The target is the rRNA maturation RNase YbeY from Candidatus Roizmanbacteria.

Target sequence: MVRVFSSSRYHIDKKGIQKFAESYVHKIKNIDLNINIIFVGKRKMRSVASEYKHEDVALPVLSFPINDDSLLGEILICFPQVVLLAAEREKTTETMFELMVEHGINNLLQLP

Starting minibinder: LPKYDTLEEMKNAFDEMFDNQVDQYSADLKKMDPDKALKKFLRDHKALMKLYRAVAKENFGIDL

This is the structural model for those sequences.
Amino acid sequence: MVRVFSSSRYHIDKKGIQKFAESYVHKIKNIDLNINIIFVGKRKMRSVASEYKHEDVALPVLSFPINDDSLLGEILICFPQVVLLAAEREKTTETMFELMVEHGINNLLQLP
Amino acid sequence: LPKYDTLEEMKNAFDEMFDNQVDQYSADLKKMDPDKALKKFLRDHKALMKLYRAVAKENFGIDL
Repeated sequence: MVRVFSSSRYHIDKKGIQKFAESYVHKIKNIDLNINIIFVGKRKMRSVASEYKHEDVALPVLSFPINDDSLLGEILICFPQVVLLAAEREKTTETMFELMVEHGINNLLQLP
Repeated sequence: LPKYDTLEEMKNAFDEMFDNQVDQYSADLKKMDPDKALKKFLRDHKALMKLYRAVAKENFGIDL
């Protein structure tokens, strides 16, 4: 089961993101895995990246494997950075969020 | 140019300004084509980053 958490500040189709992520995991592993997807701002992501990666920048996505029976891991997505990335690459924000979710899941599953 | 006592203070202020640009993007979506809102967001962000680099150089002598 994928759970999506976000501030009401961000305009996100949380149900769409949940359905996409569950479909993607099931396609790859043919099992249900518990994952939390958490949308954050730039300041929070920069703080997390500094603490865990020793990088003083807001990354678009970070994955935190937990690998216990109840939770595979957590994926932090920086909403502002993904919007910026979509604009820079001339893609819709929906498409860019889907790419970031795939990247985060691939990291949790240790895929290339 | 704005003045900040520390690099961290400057970075936090600019992170807040960027968060406010995202709020403006969400507001713009209510009244304009999504592609135009996104292009405006990019233009505004480029201007903010230009200011960020200028302030970093002036206040702290750092090339960002």

All structures here are computed rather than measured, as is every verdict on whether a change strengthens, weakens or maintains binding.

## Step 1: F18→H

F18, on the binder's first helix, rests against the target's K42, P80 and L84. Histidine here is predicted to be advantageous, and the variant becomes the current lead. H18 gives up L84 but stays against K42 and P80 and adds a hydrogen bond to K42, while binder D19 settles onto target residues G41 to R43. A ring that can both pack and hydrogen-bond probably suits this partly polar spot.

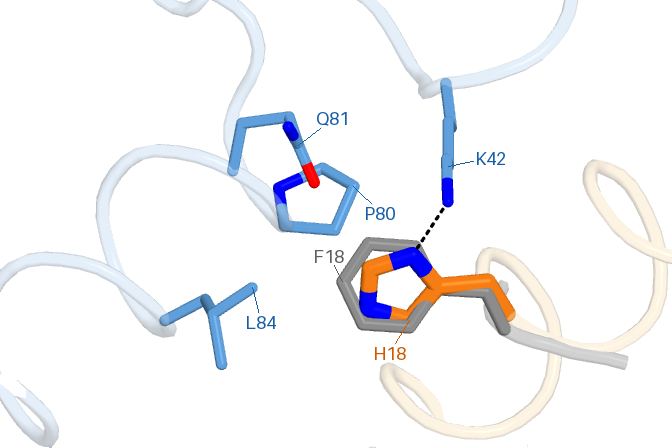
F18→H beside target K42, P80, Q81 and L84, with the old side chain gray, the new one orange and target residues blue. Each close-up shows one of several predicted models, with close polar atoms joined by dashes; the text goes by what most predictions agree on, which may be fewer bonds.

## Step 2: K11→F + D15→E

In helix 1, binder K11 lies against target R46 and pairs with target D56. Binder D15 touches the target's K42 and R43 and forms a salt bridge with R46. Computed binding goes down sharply, and the variant cannot be placed reliably. The lost lysine charge or the longer acid could be responsible, but this step cannot separate them.

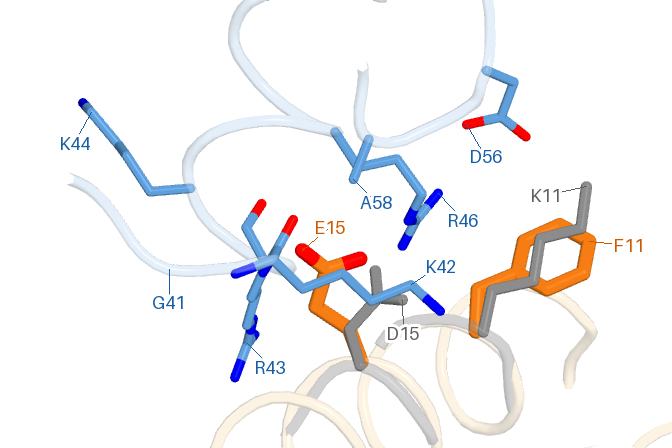
K11→F + D15→E laid onto the earlier pose, near target K42, R43, R46 and D56.

## Step 3: D15→Q

This time binder D15, the partner of target R46, changes alone. The variant ranks far worse than the current lead, with no dependable binding mode. Glutamine is polar but neutral and longer, which suggests that this basic patch needs the charge of aspartate, its short reach, or both.

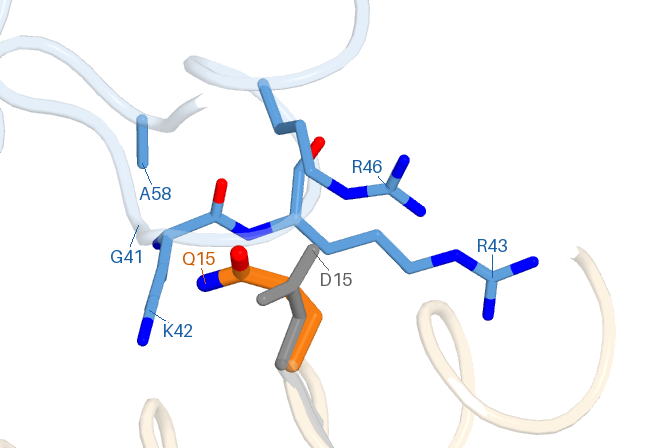
D15→Q superimposed on the earlier pose, with target K42, R43 and R46.

## Step 4: N12→E + E16→D

On helix 1, binder N12 hydrogen-bonds to target R46, and binder E16 only grazes target R43. Together the changes are expected to reduce affinity. Both new acids form salt bridges with R43, as does binder D19, but binder E8 loses its bridge to R46 and binder K11 no longer lies against that arginine. Crowding acids around one arginine may not repay what is lost at the other.

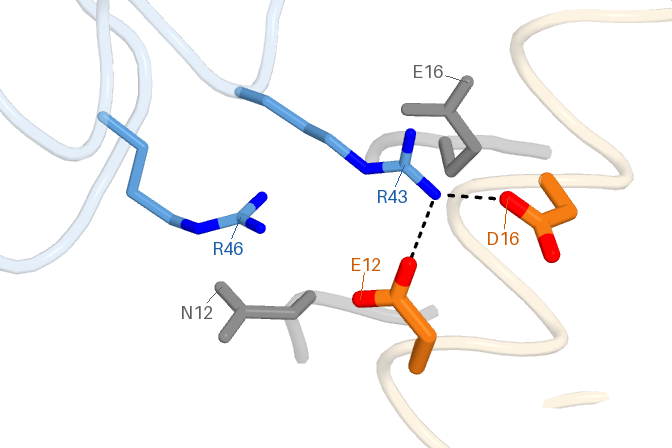
N12→E + E16→D with the target's R43 and R46.

## Step 5: D15→A + Y25→F

Binder D15 pairs with target R46, while Y25, farther along helix 1, leans on the target's F79 and V83. The combination is predicted to be severely damaging, and no convincing complex emerges. Given step 3, losing the aspartate is the likely cause, although removing the tyrosine hydroxyl may contribute.

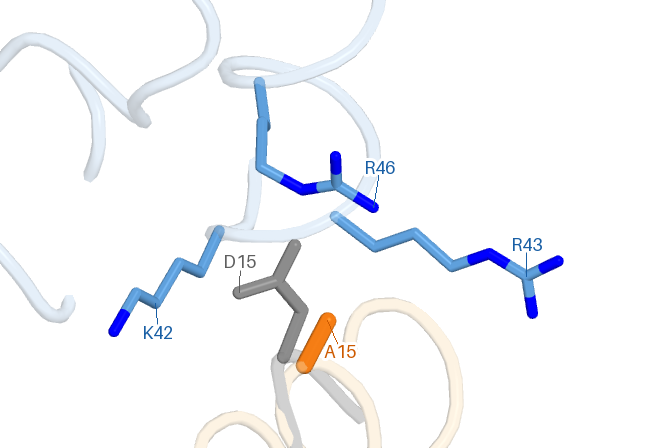
D15→A laid onto the earlier pose, beside target K42, R43 and R46.

## Step 6: F41→L

F41, on the binder's second helix, covers target P80, V83 and L84. Leucine is predicted to be tolerated, ranking about level, so the current lead keeps F41. L41 reaches only V83, and binder D19 loses several contacts. However, binder H18 gains contacts with target P80 and Q81, and binder E16 pairs with target R9, so the gains and losses may cancel.

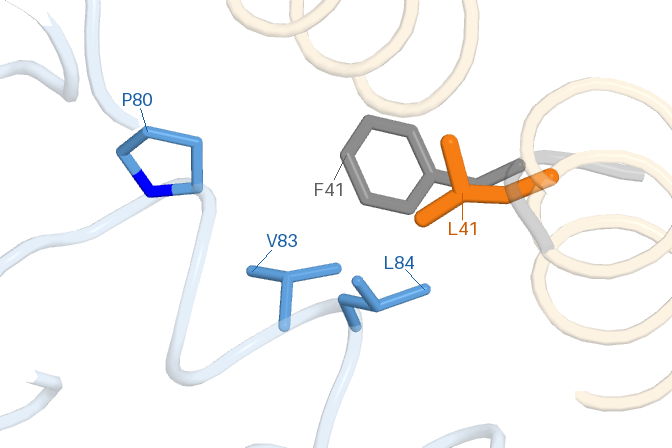
F41→L against target P80, V83 and L84.

## Step 7: H18→W + F41→H

Binder H18 hydrogen-bonds to target K42 and touches P80, next to the P80, V83 and L84 surface under binder F41. This pair ranks worse. W18 spreads across target K42, P80, Q81 and L84 without the hydrogen bond, and H41 hardly reaches V83 and L84. The bridge from binder E8 to target R46 also goes. Either the missing hydrogen bond or thinner hydrophobic cover could explain the decline.

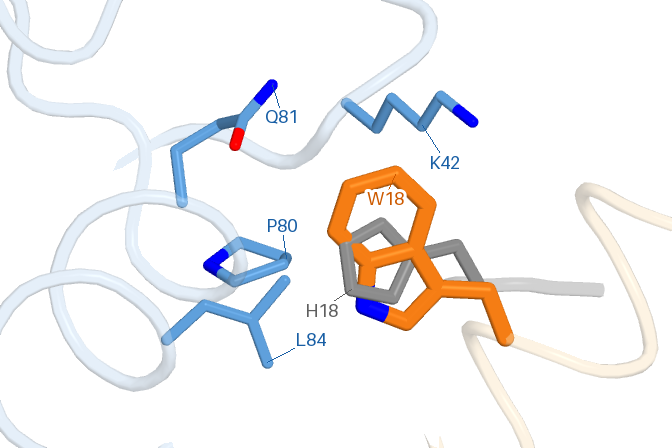
H18→W among target K42, P80, Q81 and L84.

## Step 8: E8→S + L42→I

Binder E8, early in helix 1, pairs with target R46 but sits near the like-charged target D56. Binder L42, in helix 2, touches target A87. Computed binding goes down. S8 makes no lasting contact, I42 still meets A87, and binder D19 loses hydrogen bonds to target R9 and R43. The lost polar contacts are a plausible cause, though the branched isoleucine may also matter.

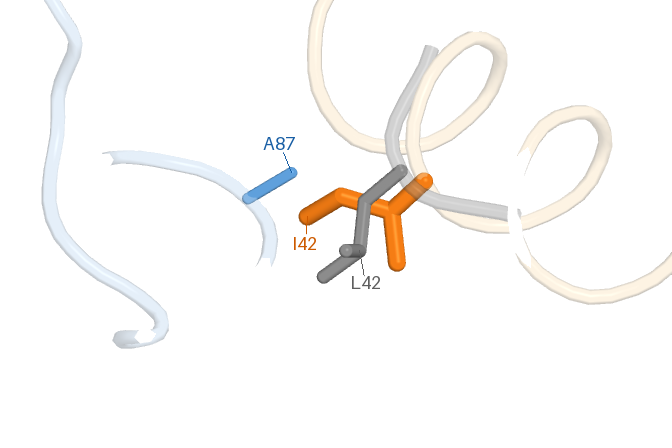
L42→I beside target A87, with the old binder laid onto the new pose.

## Step 9: D19→V

Binder D19, in the middle of helix 1, sits against target G41 and K42 and makes backbone-mediated hydrogen bonds with R9, K42 and R43. Valine is expected to enhance affinity, and it joins H18 in the current lead. V19 nestles against target R9, Y10 and P80, a surface that probably rewards a small hydrophobic group. The surrounding charges rearrange too: binder E16 pairs with target R9, and binder E8 switches from target R46 to R43, away from D56.

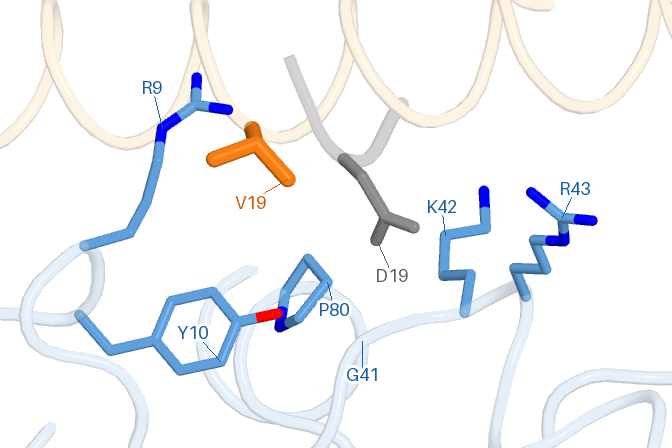
D19→V with target R9, Y10, G41, K42, R43 and P80.

## Step 10: D15→Q + H18→Y

In the current lead, D15 still pairs with target R46, and H18 hydrogen-bonds to target K42 and the P80 backbone while touching Q81 and L84. The double change ranks far worse, and its placement is uncertain. D15→Q was already very costly alone, so little can be concluded about tyrosine.

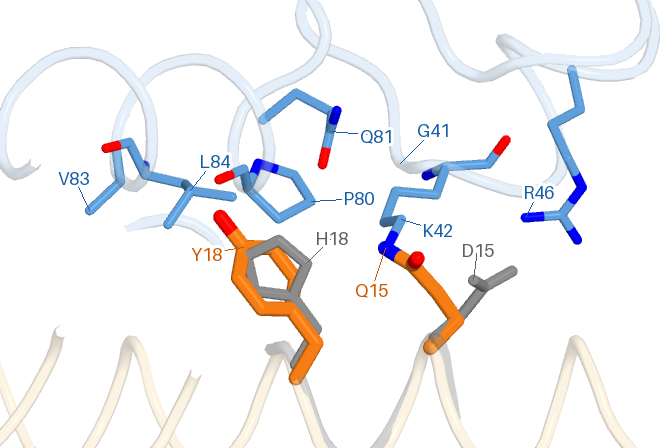
D15→Q + H18→Y overlaid on the earlier pose, near target K42, R46, P80, Q81 and L84.

## Step 11: N12→D + L38→R

Binder N12 now only brushes target R43 and R46, while L38, in helix 2, rests on target A87 and E90. Computed binding goes up, and both changes enter the current lead. D12 forms a salt bridge with R43. R38 keeps the leucine's neighbours, adding a salt bridge to E90 and a hydrogen bond to the A87 backbone. Each appears to supply a complementary charge, but neither can be credited separately.

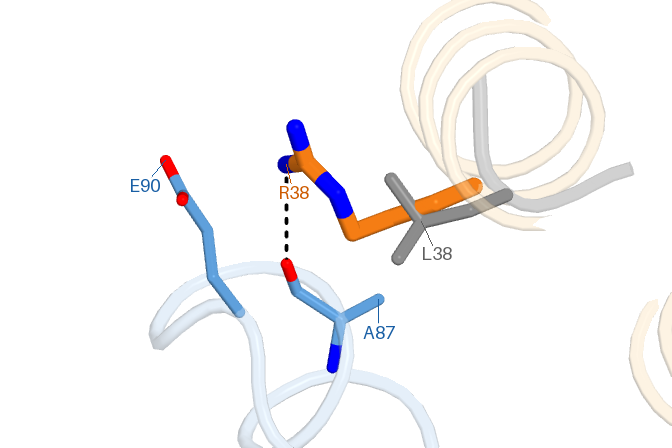
L38→R next to target A87 and E90.

## Step 12: D23→F + Y25→R

Late in helix 1, binder D23 pairs with target R9 and binder Y25 lies on target V83. These changes are expected to reduce affinity greatly, and no trustworthy arrangement is found. Removing a salt bridge and bringing a charge to a hydrophobic contact could both be at fault.

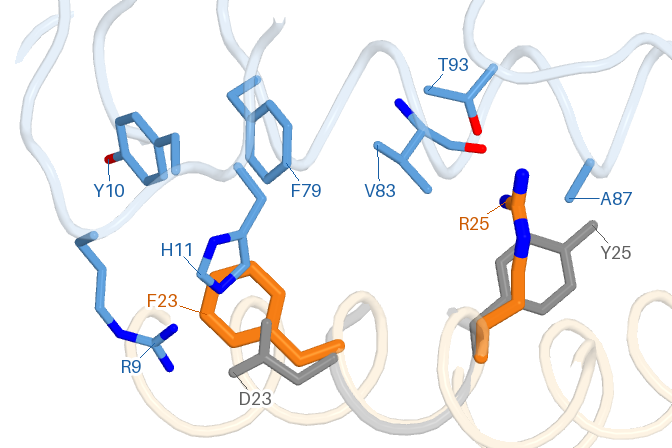
D23→F + Y25→R laid onto the earlier pose, with target R9, Y10, F79 and V83.

## Step 13: R38→W

Binder R38 holds target E90 and the backbone of A87. Tryptophan is predicted to be strongly damaging. It lies across target V83, A86, A87 and T93, and the binder shifts. Although new contacts form, both polar links from position 38 disappear, as does the bridge from binder D12 to target R43. Accommodating the bulky ring seems to disturb even distant parts of the interface.

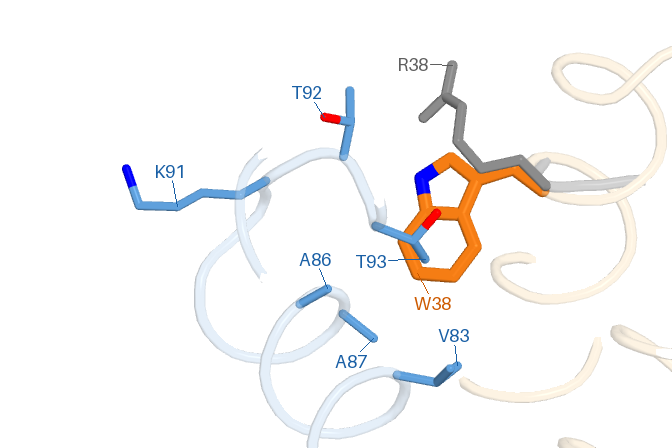
R38→W near target V83, A86, A87 and T93, with the old binder laid onto the new pose.

## Step 14: E8→R

Binder E8 forms a salt bridge with target R43. Reversing its charge leaves computed binding about the same, and the current lead retains E8. R8 lies against R43 despite their like charges. The original bridge may be dispensable here because binder D12 also engages that arginine.

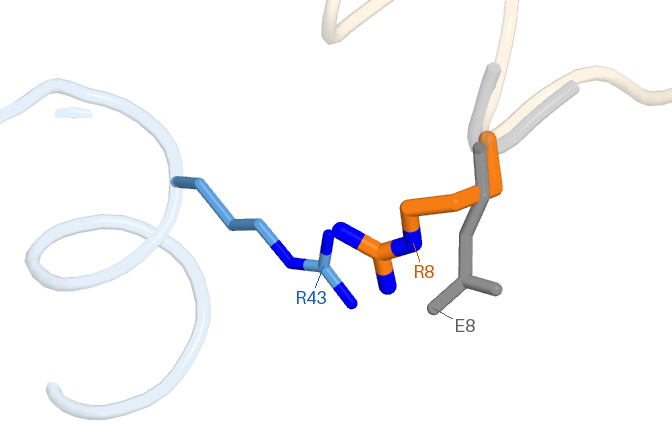
E8→R alongside target R43.

## Step 15: D15→Q + R38→N

Binder D15 and R38 form salt bridges with target R46 and E90, respectively. With both replaced, the design ranks far worse. Q15 hydrogen-bonds to the target backbone at K42 and R43, and N38 keeps the hydrogen bond to target A87, but both bridges are gone. Neutral hydrogen bonds apparently cannot make up for the combined loss.

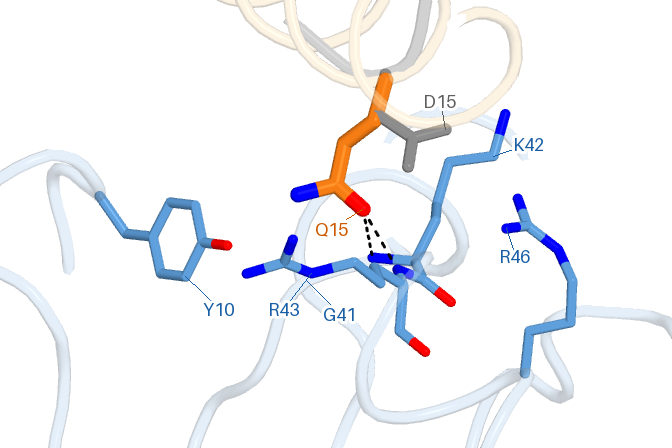
D15→Q with target Y10, G41, K42, R43 and R46.

## Step 16: D15→L + F41→G

Binder D15 touches target K42 and pairs with R46, and binder F41 covers target V83, L84 and A87. Computed binding falls steeply, leaving no reliable model of the complex. Leucine offers the basic patch no charge, while glycine removes hydrophobic cover and may loosen helix 2, so both could contribute.

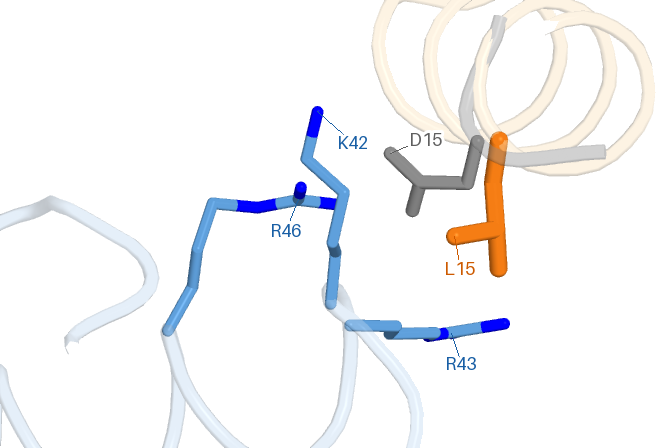
D15→L superimposed on the earlier pose, near target K42, R43 and R46.

## Step 17: N20→G

Binder N20, in helix 1, hydrogen-bonds to target R9. Glycine is predicted to be tolerated, with no clear gain, and is not carried forward. G20 scarcely contacts R9. The hydrogen bond probably adds little because binder E16 and D23 already pair with that arginine in the current lead.

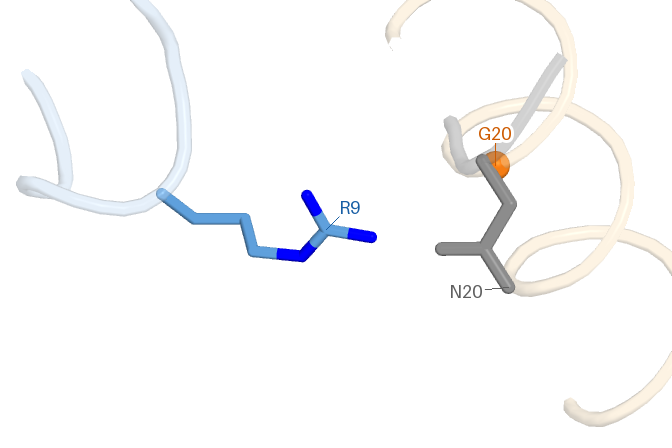
N20→G beside target R9.

## Step 18: E8→Q + D15→Q

Binder E8 and D15 pair with target R43 and R46, respectively. Neutralizing both is expected to reduce affinity substantially. Q8 only skims R43, and Q15 again bonds to the target backbone at K42 and R43 in place of the R46 bridge. Since position 8 accepts even arginine in this background, D15→Q is the likelier cause.

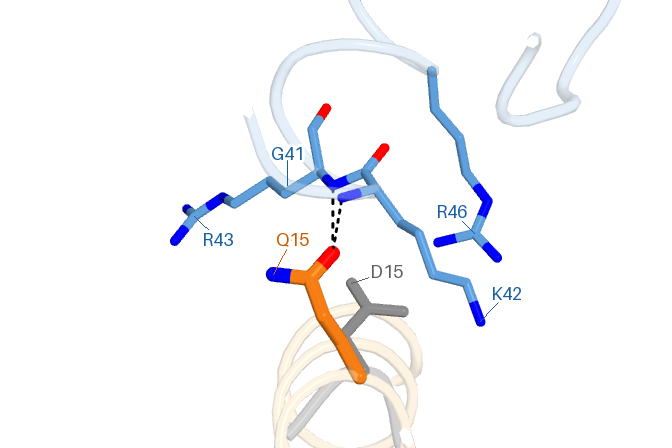
D15→Q among target G41, K42, R43 and R46.

## The final design and what the target wants

The best design is the one from step 11, carrying N12→D + F18→H + D19→V + L38→R. It ranks far better than the start, and its interface is predicted with confidence.

Final sequence: LPKYDTLEEMKDAFDEMHVNQVDQYSADLKKMDPDKARKKFLRDHKALMKLYRAVAKENFGIDL

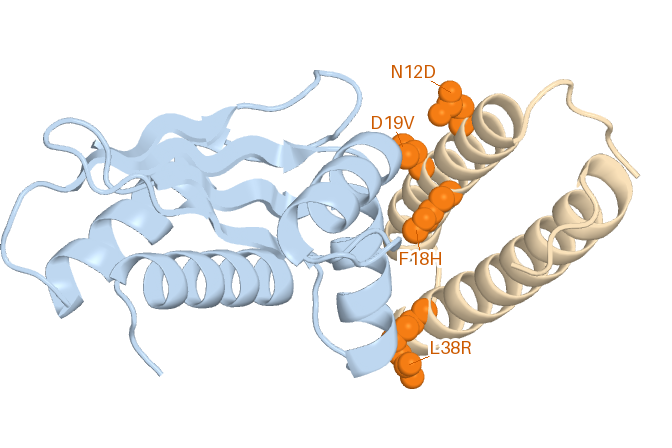
The whole final complex, with the target pale blue, the binder pale orange and side chains that differ from the start as orange spheres.

The predictions favor acids along helix 1 facing the target's arginines. The clearest case is binder D15, against target K42 and R46: every variant that replaces it ranks far worse, although only glutamine is tested alone. Binder D12 meets target R43, and binder E16 and D23 meet target R9.

In the centre, they favor histidine at binder position 18, packing and hydrogen-bonding around target K42 and P80, and a small hydrophobic valine at 19, against target R9, Y10 and P80. Binder V22, Y25, F41 and L42 cover the target's hydrophobic stretch from F79 to A87. At binder position 38, arginine is favored, reaching target E90 and the A87 backbone.

The binder has some freedom at positions 8, 20 and 41, where arginine, glycine and leucine, respectively, are predicted to be tolerated. The predictions argue against replacing D15 or putting tryptophan at 38. Less directly, since the evidence comes from paired changes, they also discourage polar residues at 41 or a charge at 25, and adding salt bridges to target R43 at the expense of R46.